# Substitutions in a minibinder against a cystatin domain-containing protein

The target was a cystatin domain-containing protein from Laurasiatheria.

Target sequence: SLCPLWTLPWAMLLLLLGSQLLVTPGSRSEEEAENKYQNAMRSYFLGTVEYALHIFNLQSNDTRAYRLVRILNSRRELKNTMAFSMELQLRRTRCGKFDDDIDNCPFQESSGQNNIITCFFIISTEPWKTEFELWNKTCLEGHLHGSVG

Starting minibinder: QEKAEFEIDLEEYLEERRRIKRKVAAALAASGDSSSSSSSLSREGLFQLFFKVLSQEFMEILRS

This is the structural model for those sequences.
Amino acid sequence: SLCPLWTLPWAMLLLLLGSQLLVTPGSRSEEEAENKYQNAMRSYFLGTVEYALHIFNLQSNDTRAYRLVRILNSRRELKNTMAFSMELQLRRTRCGKFDDDIDNCPFQESSGQNNIITCFFIISTEPWKTEFELWNKTCLEGHLHGSVG
Amino acid sequence: QEKAEFEIDLEEYLEERRRIKRKVAAALAASGDSSSSSSSLSREGLFQLFFKVLSQEFMEILRS
Repeated sequence: SLCPLWTLPWAMLLLLLGSQLLVTPGSRSEEEAENKYQNAMRSYFLGTVEYALHIFNLQSNDTRAYRLVRILNSRRELKNTMAFSMELQLRRTRCGKFDDDIDNCPFQESSGQNNIITCFFIISTEPWKTEFELWNKTCLEGHLHGSVG
Repeated sequence: QEKAEFEIDLEEYLEERRRIKRKVAAALAASGDSSSSSSSLSREGLFQLFFKVLSQEFMEILRS
């Protein structure tokens, strides 16, 4: 009973619904389709960031929650799946990582060091399957350099 | 002259995240009109519902 017996019928239903939508009367604009694709890609990138933060918390030995403070680099790596790479700057908060409201949690006071971690992620995704896969995670503890910034 | 495919600042990310969370909450409220209790999913369940809503929105954008 661990495997849901009903997944195959639901997949076939989704395919049937998709086939009905393939009959689209009317004109197609390549320019409009490209704009919609770019908007969808930008919107879906949000999901890869959420997945990256989720995986960071799952793998962390720290009991404190970290919040995203900056997205430094991002790019799309197109191959045979949708894959994204990004650099995320995270800052340690006063809340535990299992607390309910981390989004409003204050950061720890940082007259010292070791409150900032910068991680590089490569995450692939298959949107129709609602799946994410971590291909690479490399994190470096950051020290505060250059207080003027 | 950076070659980043898209640049999303923190505020834009948080706004979109909040929007998706509102859609998740609305979906849970709609199912709560029945006798089944679905208002208090586990953290993992809410996380997966977040991604399902996002994926559905992605596919709907491409179809319309």

All structures and outcomes described here were predicted computationally, not determined by experiment.

## E5D and F6Y

The E5D/F6Y variant showed essentially unchanged predicted binding to the target. In the binder's N-terminal loop, Glu5 had formed a backbone hydrogen bond with target Ser74, whereas Asp5 only grazed it. Binder Tyr6, like the original phenylalanine, lay against target Phe45 and Phe84, suggesting that either ring suited this aromatic patch. The starting design was retained.

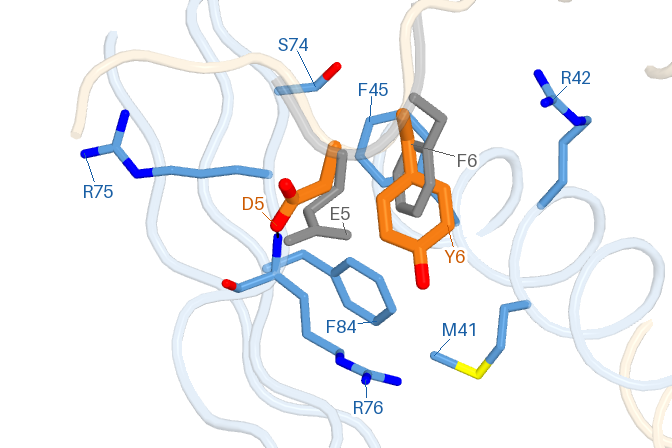
F6Y and E5D near target Phe45, Ser74 and Phe84, with old side chains in gray, new ones in orange and target residues in blue. Only one of the repeated predictions is pictured each time, with dashes for its possible hydrogen bonds; the discussion ignores those that don't recur across predictions.

## E7D and L54Y

Together, E7D and L54Y favored binding in the prediction. Binder Glu7 had lacked a stable partner, but Asp7 hydrogen-bonded through its backbone to target Arg42. In the binder's second helix, Leu54 had rested on target Tyr44, while the larger Tyr54 covered target Leu46 and Gly47. A helical glycine can leave room for a flat ring, although either substitution might have produced the gain. Both were carried forward.

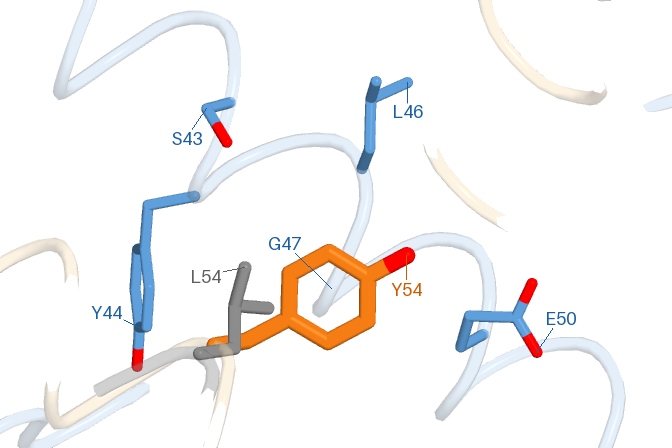
L54Y beside target Tyr44, Leu46 and Gly47.

## F6E and E12D

Swapped into the best design so far, F6E and E12D impaired modelled binding. Binder Phe6 had nestled among target residues including Met41, Phe45 and Phe84, a hydrophobic patch that charged Glu6 abandoned. In the binder's first helix, shortening Glu12 to aspartate broke its salt bridge with target Arg42. Either loss could have mattered, and the pair was discarded.

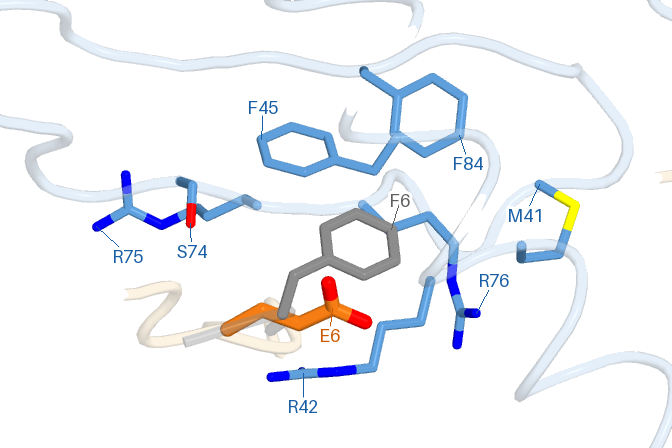
F6E with target Met41, Arg42, Phe45 and Phe84.

## F6V

As a result of F6V, predicted affinity decreased. Binder Val6 still touched target Phe45 and bonded through its backbone to target Ser74, but no longer reached target Met41, Arg42 or Phe84. Hydrophobicity alone thus seemed insufficient without the reach of a ring, and phenylalanine stayed.

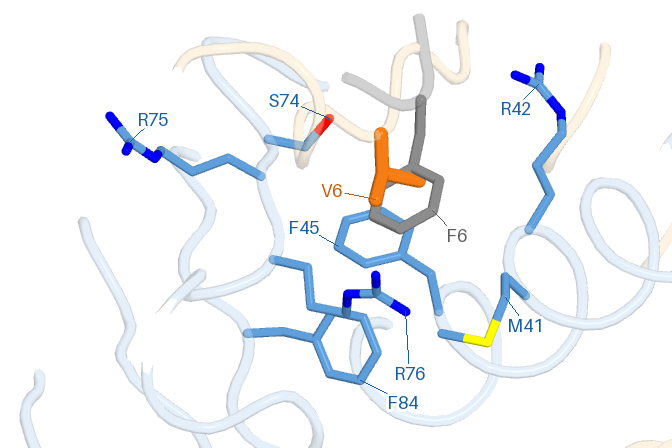
F6V with target Met41, Phe45, Ser74 and Phe84.

## R17K and L62V

Compared with the best design so far, the R17K/L62V variant was expected to bind more tightly. In the binder's first helix, Lys17 preserved arginine's salt bridges with target Glu50 and Asp103 and added packing against the latter. Near the binder's C-terminus, Val62 met target Tyr37 as leucine had. Lysine may have fitted the acidic pair better, but its effect was not isolated. Both substitutions were kept.

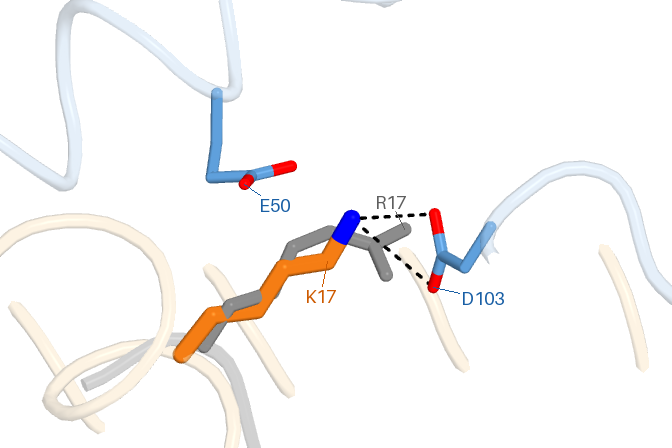
R17K with target Glu50 and Asp103.

## K17Y

The K17Y variant showed greatly reduced binding in the prediction. Binder Tyr17 still lay against target Glu50 and Asp103, but its neutral ring could not replace lysine's salt bridges. Since arginine had also formed them, positive charge appeared to be what this position needed. Lysine was retained.

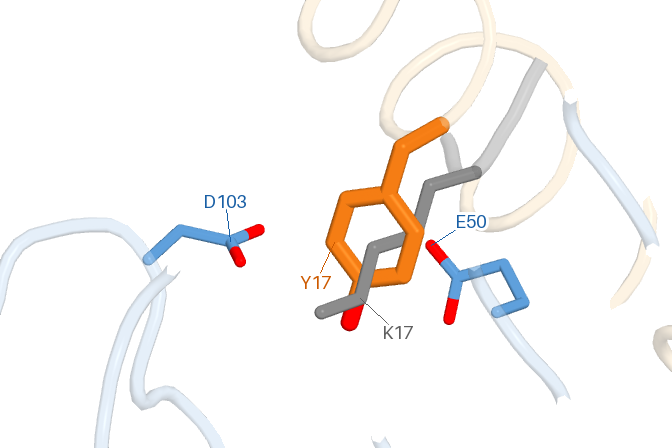
K17Y with target Glu50 and Asp103.

## E16D

Within the binder's first helix, E16D had a roughly neutral influence on computed binding. Asp16 maintained contact with target Leu46 but lost glutamate's hydrogen bond to target Ser43. Binder Arg19 bonded to that serine instead, perhaps compensating. The substitution was not adopted.

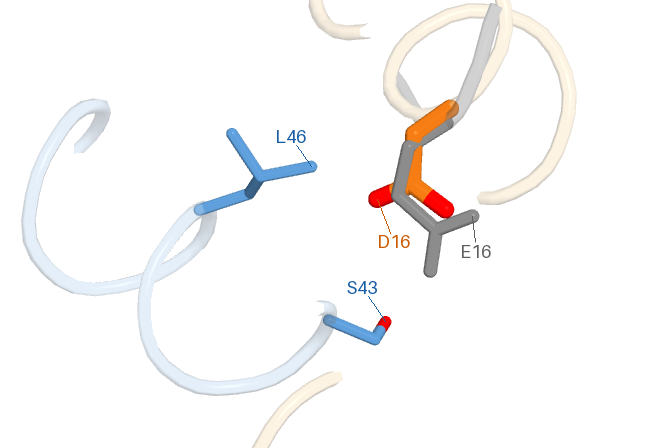
E16D beside target Ser43 and Leu46.

## E5K and K21Q

Introduced into the best design so far, E5K and K21Q severely impaired predicted binding. Binder Glu5 had rested on target Arg75 and bonded to the backbone of target Ser74 and Arg76. Lys5 scarcely engaged this loop, possibly repelled by its arginines. Meanwhile, neutral Gln21 in the binder's first helix lost lysine's salt bridge to target Asp103. The two costs could not be separated, and neither substitution was kept.

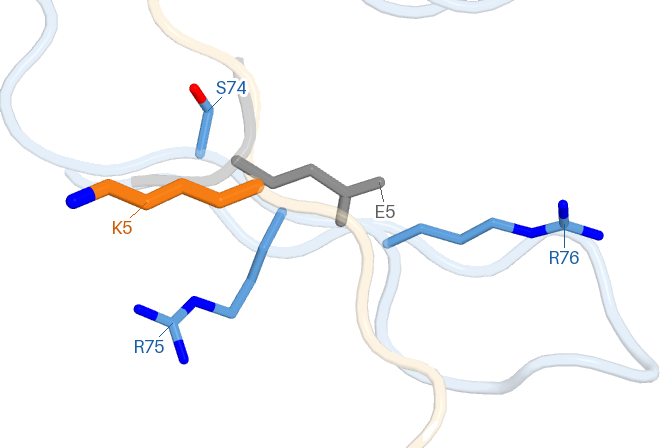
E5K near target Ser74, Arg75 and Arg76.

## E12D and E16V

With E12D and E16V, computed affinity fell sharply. Binder Asp12 again failed to bridge to target Arg42, while binder Val16 touched target Leu46 but could not hydrogen-bond to target Ser43. The binder also shifted, and its Glu5 lost its bonds to the target loop. Because E16D had given up the serine bond harmlessly, the missing salt bridge or the loss of charge at position 16 seemed likelier causes. The variant was set aside.

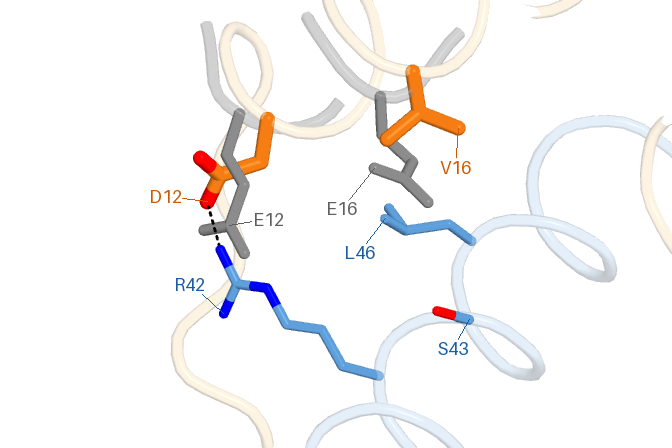
E16V and E12D with target Arg42, Ser43 and Leu46.

## K3L and A4E

The K3L/A4E variant was expected to bind about as tightly as the best design so far. Binder Leu3 leaned on target Arg75 and Glu77, where lysine had made little contact. Binder Glu4 exchanged alanine's contact with target Asn73 for a salt bridge and backbone bond with target Arg76. However, binder Glu5 and Phe6 lost hydrogen bonds to the same loop, which may have cancelled the gains. The pair was not carried forward.

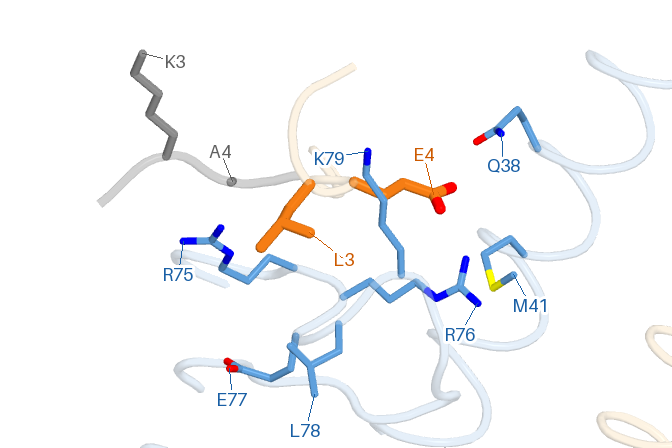
A4E and K3L near target Arg75, Arg76 and Glu77, with the old binder superimposed on the new pose.

## E5Q and I8W

The E5Q/I8W variant showed much weaker modelled binding. Binder Gln5 stayed against target Arg75 but lacked glutamate's hydrogen bonds. Further along the binder's loop, Ile8 had fitted against target Arg42, Phe45, Leu46 and Ile71, and tryptophan lost the last of these. The binder moved, perhaps to accommodate the bulky indole, though either substitution could have been responsible. Both were dropped.

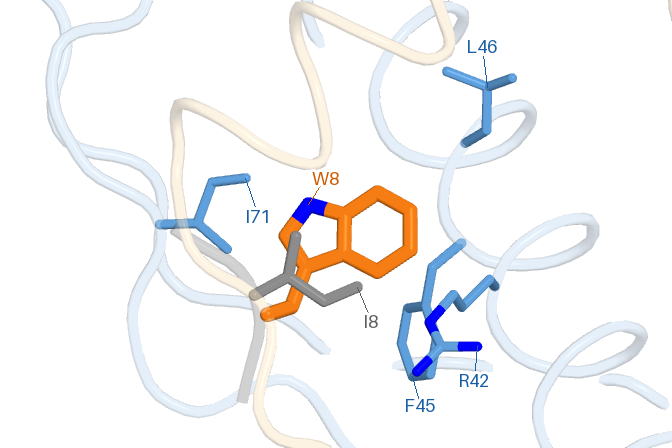
I8W among target Arg42, Phe45, Leu46 and Ile71.

## D7Y and Y13I

Within the binding region, D7Y and Y13I strongly disfavored predicted binding. Binder Tyr7 preserved the backbone bond to target Arg42. In the binder's first helix, Tyr13 had spanned target Leu46, Val49 and Leu68 while hydrogen-bonding to target Glu50, whereas isoleucine reached only target Leu46 and Ile71. Losing the ring and its hydroxyl was the more plausible cause, although Y13I was not tried alone. Neither was retained.

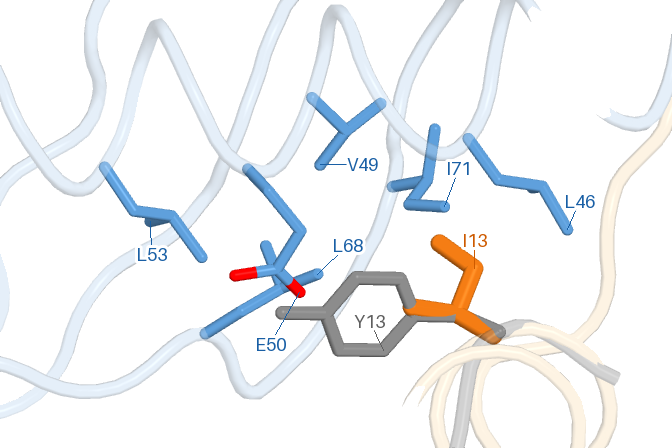
Y13I with target Leu46, Val49, Glu50, Leu68 and Ile71.

## K21D

Placed in the best design so far, K21D weakened computed binding. Binder Lys21 had formed a salt bridge with target Asp103, and aspartate put a negative charge beside that same carboxylate. Attraction had probably become repulsion, and lysine remained in place.

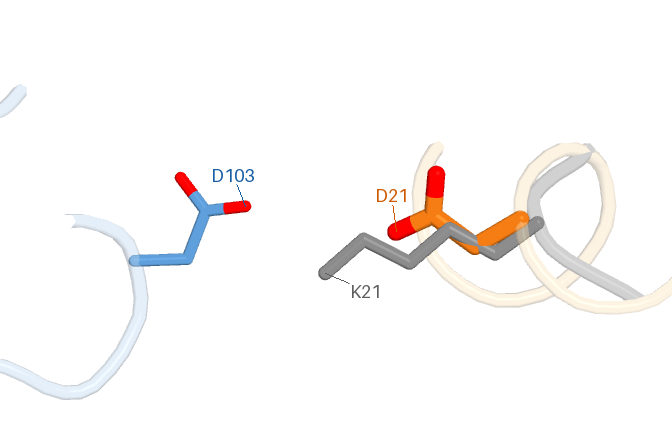
K21D beside target Asp103.

## A4S and F6Y

After A4S and F6Y, predicted affinity held about level. Binder Ser4 kept alanine's contact with target Asn73 and added hydrogen bonds to target Ser74. Binder Tyr6 occupied phenylalanine's hydrophobic patch but lost a backbone bond to that serine. The added polar contacts brought no evident net benefit, and the best design so far stood.

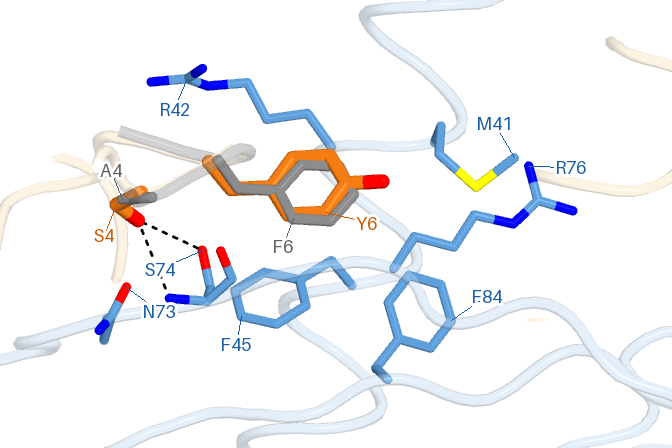
F6Y and A4S near target Phe45, Asn73, Ser74 and Phe84.

## F6Y and S55Y

The F6Y/S55Y variant was expected to bind far more weakly than the best design so far. Binder Tyr6 again met target Phe45 and Phe84. In the binder's second helix, Tyr55 kept serine's contacts with target Pro127 and Thr130 and added target Trp128, yet binder Phe51 and Phe58 lost touch with target His54 and Tyr37, respectively. As F6Y had been tolerated in other pairings, bulk at position 55 was the likelier problem. The pair was rejected.

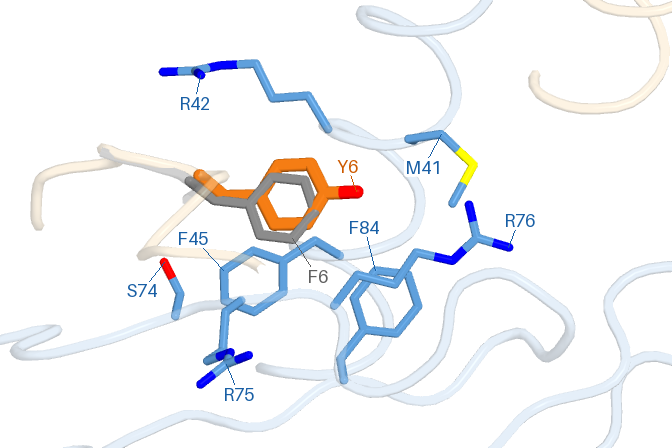
F6Y with target Met41, Phe45, Arg76 and Phe84.

## F50L

The F50L variant showed improved predicted binding. In the binder's second helix, Phe50 by then had no persistent contact with the target, and Leu50 only brushed target Glu50, so the contacts did not explain the gain. The substitution was kept.

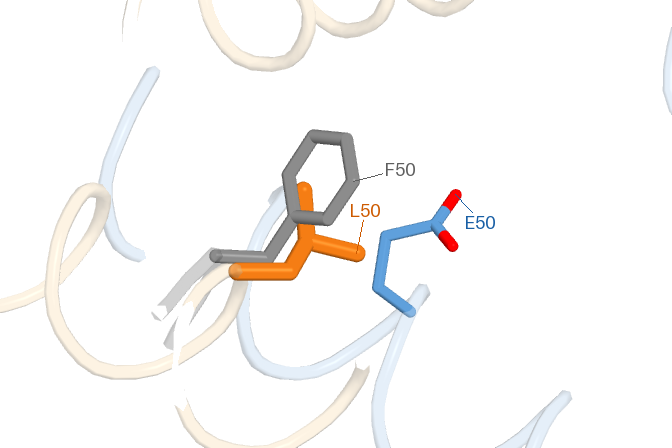
F50L near target Glu50.

## The final design and what the target favored

The best design overall combined E7D, R17K, F50L, L54Y and L62V. It was predicted to bind far better than the starting design, with a confidently modelled interface.

Final minibinder: QEKAEFDIDLEEYLEEKRRIKRKVAAALAASGDSSSSSSSLSREGLFQLLFKVYSQEFMEIVRS

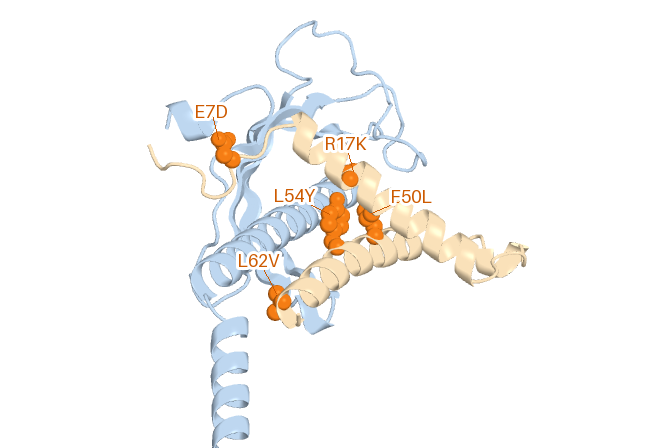
The final complex, with the target in pale blue, the binder in pale orange and side chains that differ from the start as orange spheres.

In the binder's N-terminal loop, the predictions favored an aromatic ring at position 6 against target Met41, Phe45 and Phe84, rather than valine or an acid. Binder Glu5 and Ile8 flanked this anchor, and pairs introducing lysine at 5 or tryptophan at 8 fared very poorly.

Along the first helix, they favored complementary charge: lysines at binder positions 17 and 21 facing the target's acidic Glu50 and Asp103 patch, and probably a glutamate at 12, long enough to reach target Arg42. Binder Tyr13 appeared to supply both hydrophobic packing and a hydrogen bond.

The second helix presented binder Phe51, Tyr54 and Phe58 to the target's helical face, although neither phenylalanine was varied. Here the predictions preferred leucine to phenylalanine at position 50 and, less certainly, a small residue at 55. Overall, they argued against removing the rings at 6 and 13, neutralizing or reversing the lysine charges, shortening the acid at 12, or crowding position 55.